Side-chain substitutions in an antibody Fv against a response regulator

The binder, an antibody Fv, covers a surface of helices and adjoining loops on a response regulator transcription factor from an Anaerolineae bacterium. Every structure here is a prediction, and binding is judged by computation on those models, not by experiment.

Target: MLNRPVKYRVFIVEDHLAMRQAYAALIDREPNLELCGLAATAAEALQKIPECKPDLALIDVSLDGVSGIELIEQLQRLYPELLTLIISGHEESFYAQKAIQAGARGYIMKQRIQLISQAIQDVLNGKIYLSKKMKKSIFG

Starting binder: VH: QVQLQQSGAELVKPGASVKISCKASGVDIDQGLYNWVKQRPGKGLEWIGQIYPPIDFTNYNGKFKGKATLTADKSSSTAYMQLSSLSSEDSAVYFCARQVAEGDNPVFDYWGQGTSVTVSS VL: DIQMTQTTSSLSASLGDRVTISCRASQDISDYLNWYQQKPDGTVKLLIYYADELYSGVPSRFSGSGSGTDYSLTISNLEQEDIATYFCQQTYDDPFTFGGGTKLEIK

A model of the two together, with the target as the first chain:
């Protein structure tokens, strides 16, 4: 095929400006991805996502992760085809399990910047992105 | 074979700046994060920070913000650390180390040989 | 910051001995614990990652164990080349932090 493939549309939810810019730069480097929108809060994300119509939302959550899990639950109800990938400041099996139960297709620690591009590609290809330890805990 | 070659020892005066290089060979610098670690006698190892060269993303230990500045030159496959406003507390051996992920666990799989910095009168 | 403590700063053992080096974290680090070896000439090598996974090319006499806040490195059949300082490192959270090191000497 000589034509360029259609780019996957990625939405970013992240309240810290420097991290938002880093995620945007990661997406910009991927030839099959394009950034369709940004939000600093869950409320802003809910307002913008219907207009952007992303394929995947990259959601960076607060320290306890509760608001991020709630956002995923709302997005799953409203947009069941939207894939979600959670970025968290903490590796917590409990929060990872809750995120997957809420409908997320992946969970990655914030300190793993070098893995985020691959995690996005894996989720877009139909895989669930989790650490080896979390996969064992959740799926056996 | 991956190797990290650091620049040579530095003898500098208080208040000066120094820039240490870390050249990666056997691998493209875009294939990992590059970390810097300080080792003083009796103080063990302190993580200074890291740079992810593909997007020039830096992340610093708060203790070293304003002291250390990390950069990279992808064309020469070289990472750099600049230390500013040097004092006797900055006398140490400084290592660069490549970070990759084993699964989702960051590991420093290759280390440079270390660069001795001595701050003296 | 997560504090990593190696309470034993120096350890003497005989060739062929089994040696255990301990490392304690100030909080649960969910097995994000690496072990490094620093030889007397200053060279540093990765031994163990994720608490108990042996890095490629490391002799099988090295092993790691532990969970939560308490971790250990074990060297079986101690050899002359094992003279080194051993550091644990947590990679659970920023900043990454190291233990103070345990220097291993042969009697």
């Amino acid at each position: 095929m000589l034509n360029r493939p259609v780019k996957y549309r990625v939405f970013i939810v992240e309240d810290h400006l420097a991290m938002r810019q880093a995620y945007a730069a990661l997406i910009d480097r991927e030839p099959n991805l394009e950034l369709c929108g940004l939000a600093a809060t869950a409320a802003e994300a809910l307002q913008k996502i219907p207009e952007c119509k992303p394929d995947l939302a990259l959601i960076d959550v607060s320290l306890d992760g509760v608001s991020g899990i709630e956002l995923i639950e709302q997005l799953q109800r409203l947009y069941p085809e939207l894939l979600t990938l959670i970025i968290s400041g903490h590796e917590e099996s409990f929060y990872a399990q809750k995120a997957i139960q809420a409908g997320a297709r992946g969970y990655i620690m914030k300190q793993r910047i070098q893995l985020i591009s691959q995690a996005i590609q894996d989720v877009l290809n139909g895989k669930i992105y989790l650490s080896k330890k979390m996969k064992k805990s959740i799926f056996g | 074979q991956v190797q990290l070659q650091q620049s040579g020892a530095e003898l500098v005066k208080p208040g000066a700046s120094v820039k240490i290089s870390c050249k990666a060979s056997g691998v493209d610098i875009d294939q990992g994060l590059y970390n810097w670690v300080k080792q003083r006698p009796g103080k063990g190892l302190e993580w200074i920070g890291q740079i992810y060269p593909p997007i020039d993303f830096t992340n610093y230990n708060g203790k070293f913000k304003g002291k250390a500045t990390l950069t990279a030159d992808k064309s020469s496959s070289t990472a750099y650390m600049q230390l500013s406003s040097l004092s006797s507390e900055d006398s140490a051996v400084y290592f660069c180390a490549r970070q990759v992920a084993e699964g989702d666990n960051p590991v420093f799989d290759y280390w440079g040989q270390g660069t001795s910095v001595t701050v003296s009168s | 910051d997560i504090q990593m403590t190696q309470t034993t700063s120096s350890l003497s053992a005989s060739l062929g001995d089994r040696v255990t080096i301990s490392c304690r974290a100030s909080q649960d680090i969910s097995d994000y614990l690496n072990w490094y070896q620093q030889k007397p000439d200053g060279t540093v090598k990765l031994l163990i990652y994720y608490a108990d996974e042996l890095y490629s090319g490391v002799p099988s006499r090295f092993s790691g164990s532990g969970s939560g806040t308490d971790y250990s490195l074990t060297i079986s059949n101690l050899e002359q080349e094992d003279i080194a300082t051993y550091f644990c490192q947590q990679t659970y959270d920023d900043p990454f932090t190291f233990g103070g090191g345990t220097k291993l000497e042969i009697k």

H: and L: mark the binder's heavy and light chains, each numbered sequentially, and unprefixed residues belong to the target. Each mutant is made from the parent sequence, the best design so far.

1. In silico, arginine in place of L:Tyr32 should sharply lower affinity. This CDR-L1 tyrosine packs against Glu91 and hydrogen-bonds to it, whereas the mutant yields no reliable pose. Arginine could in principle pair with glutamate, so the ring probably supplies something that charge cannot.

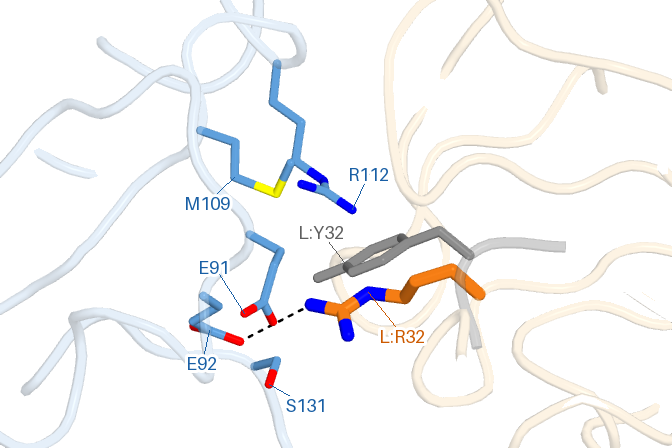
Arginine in place of L:Tyr32 near Glu91, Met109 and Arg112, with the old side chain gray, the new one orange and target residues blue. In every panel, a dashed line is a polar contact in that particular model; the description keeps to bonds found in a majority of the models.

2. With valine in place of H:Pro106 and phenylalanine in place of L:Asp94, predicted binding goes up. Valine keeps proline's CDR-H3 contact with Arg112, while in CDR-L3 the ring rests against Gln111, which aspartate only grazed. H:Gln99 also gains hydrogen bonds to Gln114. Better packing may explain the gain, and both substitutions enter the parent sequence.

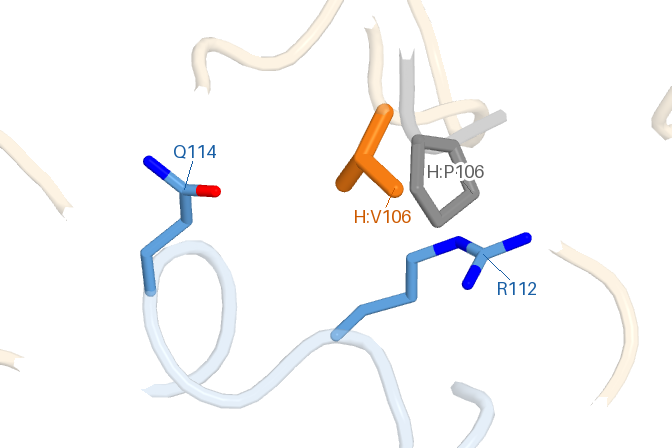
Valine in place of H:Pro106, with Arg112 and Gln114.

3. Compared with the parent sequence, the binder carrying methionine in place of H:Ile55 and lysine in place of H:Asn105 shows a large predicted loss of affinity. No dependable pose emerges. The CDR-H2 isoleucine sat against Ala22, Ala25, Leu26 and Ile113, and the CDR-H3 asparagine brushed Arg112. Disturbed hydrophobic packing or repulsion between lysine and Arg112 could be responsible.

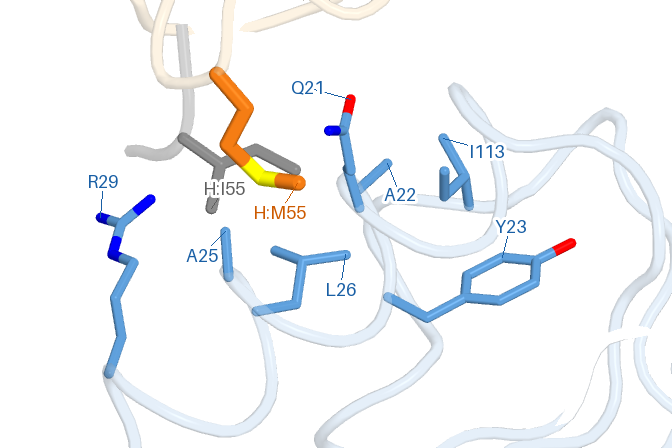
Methionine in place of H:Ile55, with Ala22, Ala25, Leu26 and Ile113.

4. Aspartate in place of H:Gln31 is a predicted improvement on the parent sequence. Neither side chain makes lasting contact with the target from this CDR-H1 position, so the contacts leave the gain unexplained. The substitution is carried forward.

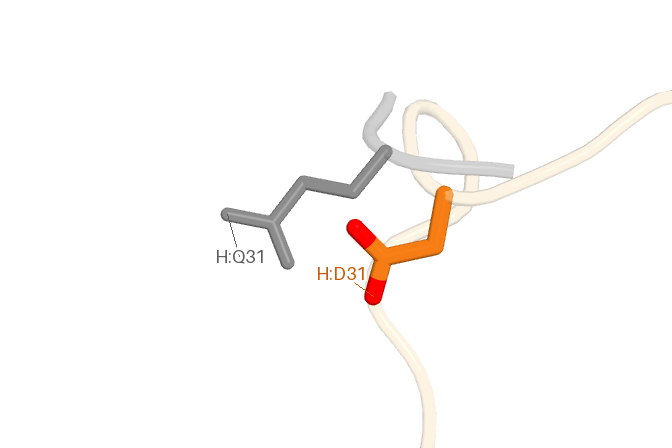
Aspartate in place of H:Gln31, with no target residue close enough to draw.

5. The binder bearing asparagine in place of H:Leu33 and arginine in place of L:Ser30 is expected to engage the target far less tightly. In CDR-H1, leucine's packing on Gln114 becomes a hydrogen bond. The CDR-L1 arginine reaches Ser93 and lies against Lys133, while L:Asp93 loses its bond to His90. The new polar bonds may not repay the lost packing and the meeting of positive charges.

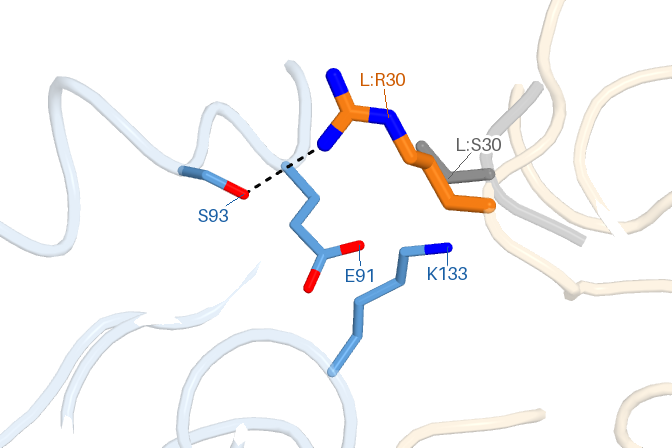
Arginine in place of L:Ser30, with Glu91, Ser93 and Lys133.

6. In silico, methionine in place of H:Ile55 with glycine in place of L:Asp93 should greatly reduce affinity. Methionine keeps Ala22 but gives up Ala25, Leu26 and Arg29, and the backbone bond from H:Pro54 to Arg29 disappears. Glycine, lacking a side chain, forfeits aspartate's hydrogen bonds to His90 and Gln111. Either loss could matter.

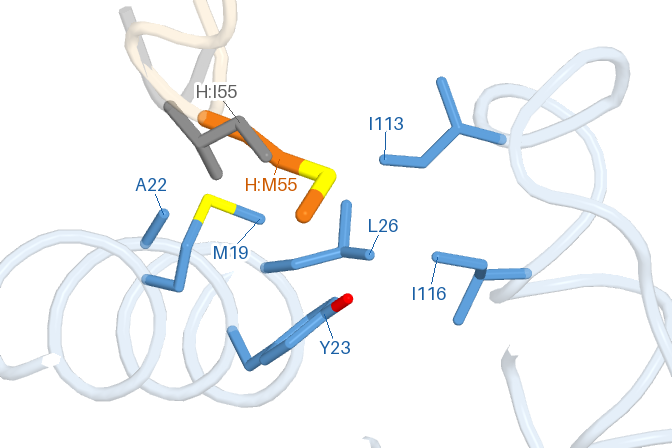
Methionine in place of H:Ile55 near Ala22, Leu26 and Ile113, with the old binder laid onto the new pose.

7. With arginine in place of H:Gln99 and serine in place of H:Gly103, modelled binding falls steeply. Both CDR-H3 residues hydrogen-bond to Gln114, and arginine also reaches the Gln111 backbone, but it brings positive charge close to Arg112. H:Ala101 leaves Leu115, and the bonds from H:Pro54 to Arg29 and L:Tyr32 to Glu91 vanish. Repulsion may be unsettling the wider interface.

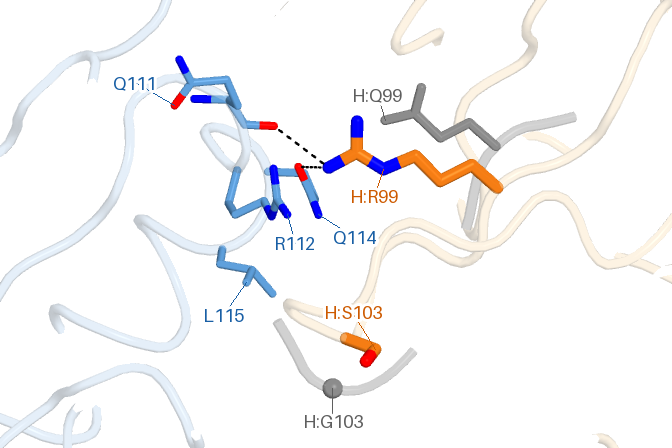
Arginine in place of H:Gln99 and serine in place of H:Gly103, with Gln111, Arg112, Gln114 and Leu115.

8. Relative to the parent sequence, the mutant with glutamate in place of H:Ile55 and leucine in place of L:Tyr92 shows a severe loss of predicted affinity. It has no trustworthy pose. Glutamate puts charge at a hydrophobic patch, and leucine removes the CDR-L3 tyrosine that packed on His90 and bonded to the Glu91 backbone.

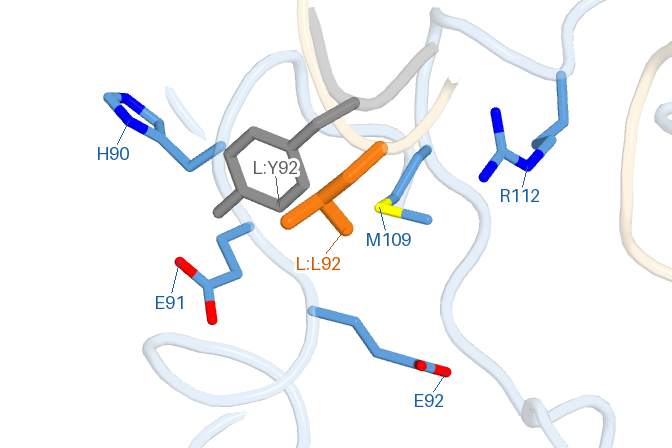
Leucine in place of L:Tyr92, with His90, Glu91 and Met109.

9. Glutamate in place of both H:Gln99 and H:Asn105 gives a computed improvement. H:Glu99 preserves the hydrogen bond to Gln114, and H:Glu105 turns a glancing contact with Arg112 into a salt bridge. H:Ala101 gains a bond to Gln114 and L:Thr91 another to Arg112, although L:Asp93 releases His90. Negative charge appears to suit the surroundings of Arg112, and the pair joins the parent sequence.

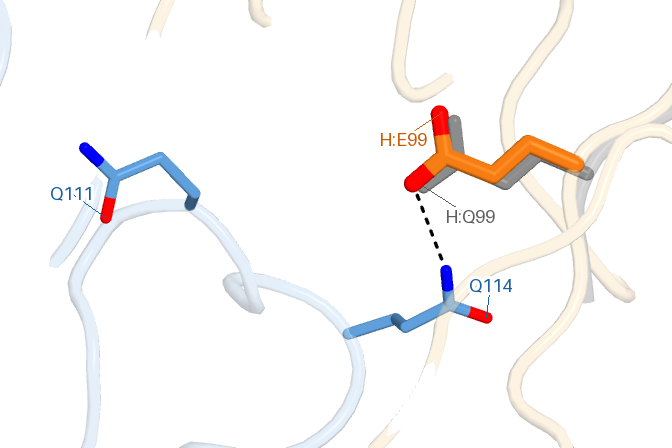
Glutamate in place of H:Gln99, with Gln111 and Gln114.

10. The binder bearing phenylalanine in place of H:Ile55 and asparagine in place of L:Tyr92 is predicted to hold the target much less tightly. Phenylalanine retains Ala22, Ala25 and Leu26 but not Arg29. Asparagine only skims the target, abandoning tyrosine's packing on His90, Glu91 and Met109 and its bond to the Glu91 backbone. Poorer fit at either site could be the cause.

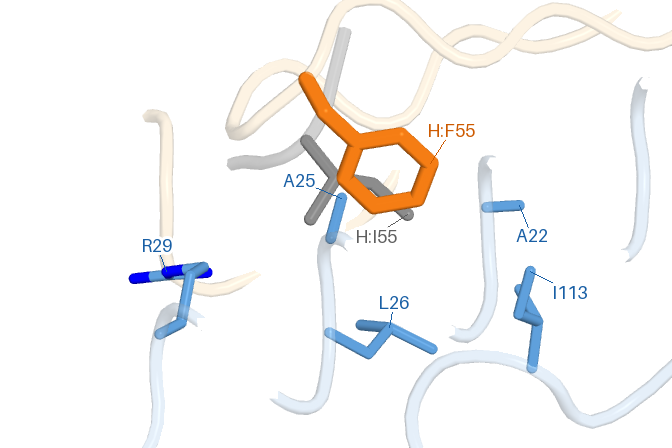
Phenylalanine in place of H:Ile55, with Ala22, Ala25, Leu26 and Arg29.

11. In silico, glutamate in place of H:Ile55 alone should lower affinity drastically. Isoleucine's contacts with Ala22, Ala25, Leu26 and Arg29 give way to an uncertain pose. Even with Arg29 nearby, shedding water from a carboxylate to meet this largely nonpolar patch is probably too costly. This substitution could by itself account for mutant 8.

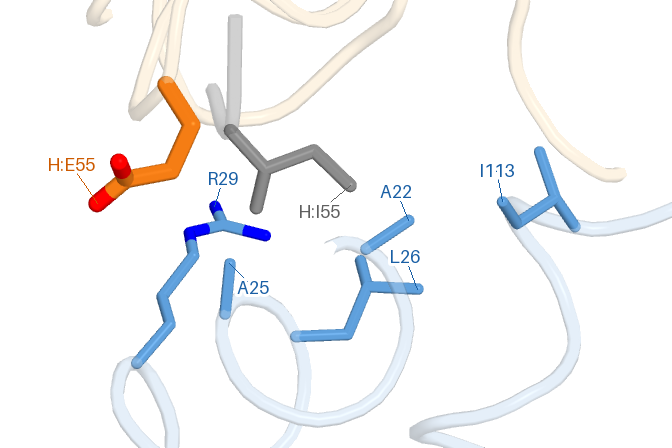
Glutamate in place of H:Ile55, with Ala22, Ala25, Leu26 and Arg29.

12. With phenylalanine in place of H:Leu33, predicted binding drops markedly. The ring touches Ile113 and Gln114 as leucine did, but H:Tyr52 shifts from Gln114 to Leu26, and H:Ile55 loses Leu26 and Arg29. The extra bulk seems to displace its neighbours. Together with mutant 5, this suggests that both size and nonpolar character matter here.

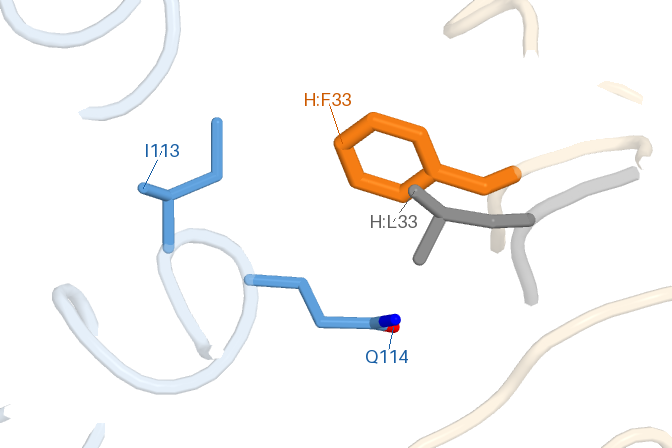
Phenylalanine in place of H:Leu33, with Ile113 and Gln114.

13. Against the parent sequence, the binder carrying leucine in place of H:Phe57 and histidine in place of L:Tyr50 shows essentially unchanged predicted affinity. In CDR-H2, leucine keeps Ala22 and Ile113 while losing Met19. In CDR-L2, histidine drops only a faint contact with Lys133. Both positions look tolerant, but the parent sequence stays.

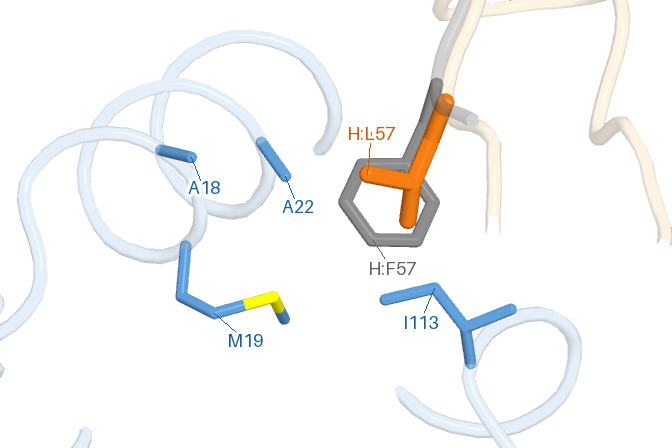
Leucine in place of H:Phe57, with Met19, Ala22 and Ile113.

14. Glutamate in place of H:Ala101 with histidine in place of L:Tyr92 is a major predicted regression. Glutamate still meets Leu115, but both this position and H:Glu99 lose their bonds to Gln114. Histidine makes a backbone bond to Gln111 while surrendering tyrosine's contacts with His90, Glu91 and Met109. Acidic residues evidently do not suit every context in CDR-H3, or the lost tyrosine may dominate.

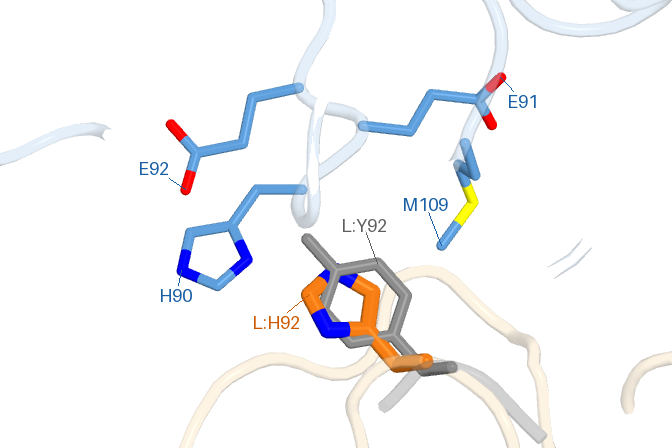
Histidine in place of L:Tyr92, with His90, Glu91 and Met109.

15. The binder bearing isoleucine in place of H:Tyr52 and lysine in place of L:Asp93 is modelled to bind far more weakly. The CDR-H2 contact moves from Gln114 to Ile113. Lysine trades the hydrogen bond to Gln111 for a salt bridge with Glu91, while L:Tyr32 loses its bond to Glu91 and H:Ile55 leaves Arg29. The new bridge may come at the expense of established contacts.

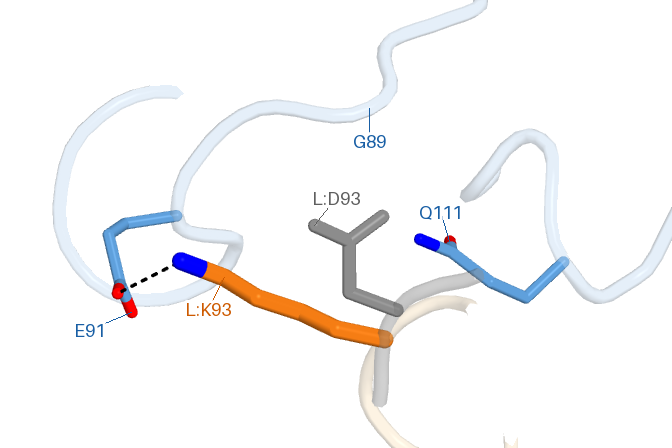
Lysine in place of L:Asp93, with Gly89, Glu91 and Gln111.

The best design is mutant 9, carrying H:Asp31, H:Glu99, H:Glu105, H:Val106 and L:Phe94. It has a confidently modelled interface and is predicted to bind far better than the starting binder.

Final binder: VH: QVQLQQSGAELVKPGASVKISCKASGVDIDDGLYNWVKQRPGKGLEWIGQIYPPIDFTNYNGKFKGKATLTADKSSSTAYMQLSSLSSEDSAVYFCAREVAEGDEVVFDYWGQGTSVTVSS VL: DIQMTQTTSSLSASLGDRVTISCRASQDISDYLNWYQQKPDGTVKLLIYYADELYSGVPSRFSGSGSGTDYSLTISNLEQEDIATYFCQQTYDFPFTFGGGTKLEIK

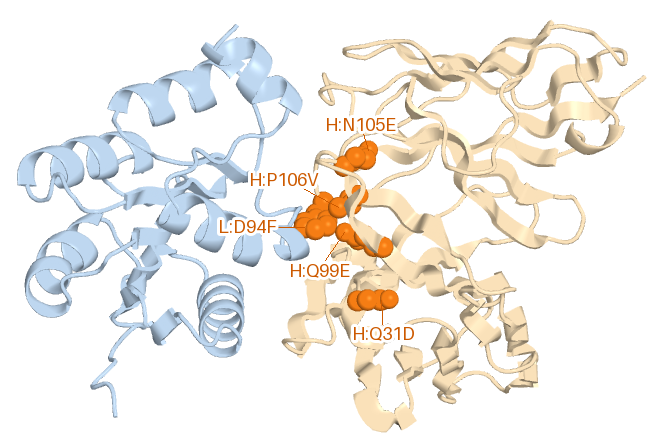
The final complex, with the target pale blue, the binder pale orange and side chains that differ from the start as orange spheres.

The predictions favor closely fitting aliphatic side chains at H:Ile55, against Ala22, Ala25 and Leu26, and at H:Leu33, against Ile113 and Gln114. They favor tyrosines at L:Tyr32 and L:Tyr92, which combine packing with hydrogen bonding around Glu91 and Met109, and keeping L:Asp93 for Gln111. Near Arg112 and Gln114 they favor the acidic pair H:Glu99 and H:Glu105. H:Val106 on Arg112 and L:Phe94 on Gln111 likewise help as a pair, and H:Asp31 helps for no visible reason. The models argue against charge at the hydrophobic patch, extra bulk at H:Leu33 and, less conclusively, positive charge beside Arg112 or Lys133, or new polar bonds made at the cost of existing packing.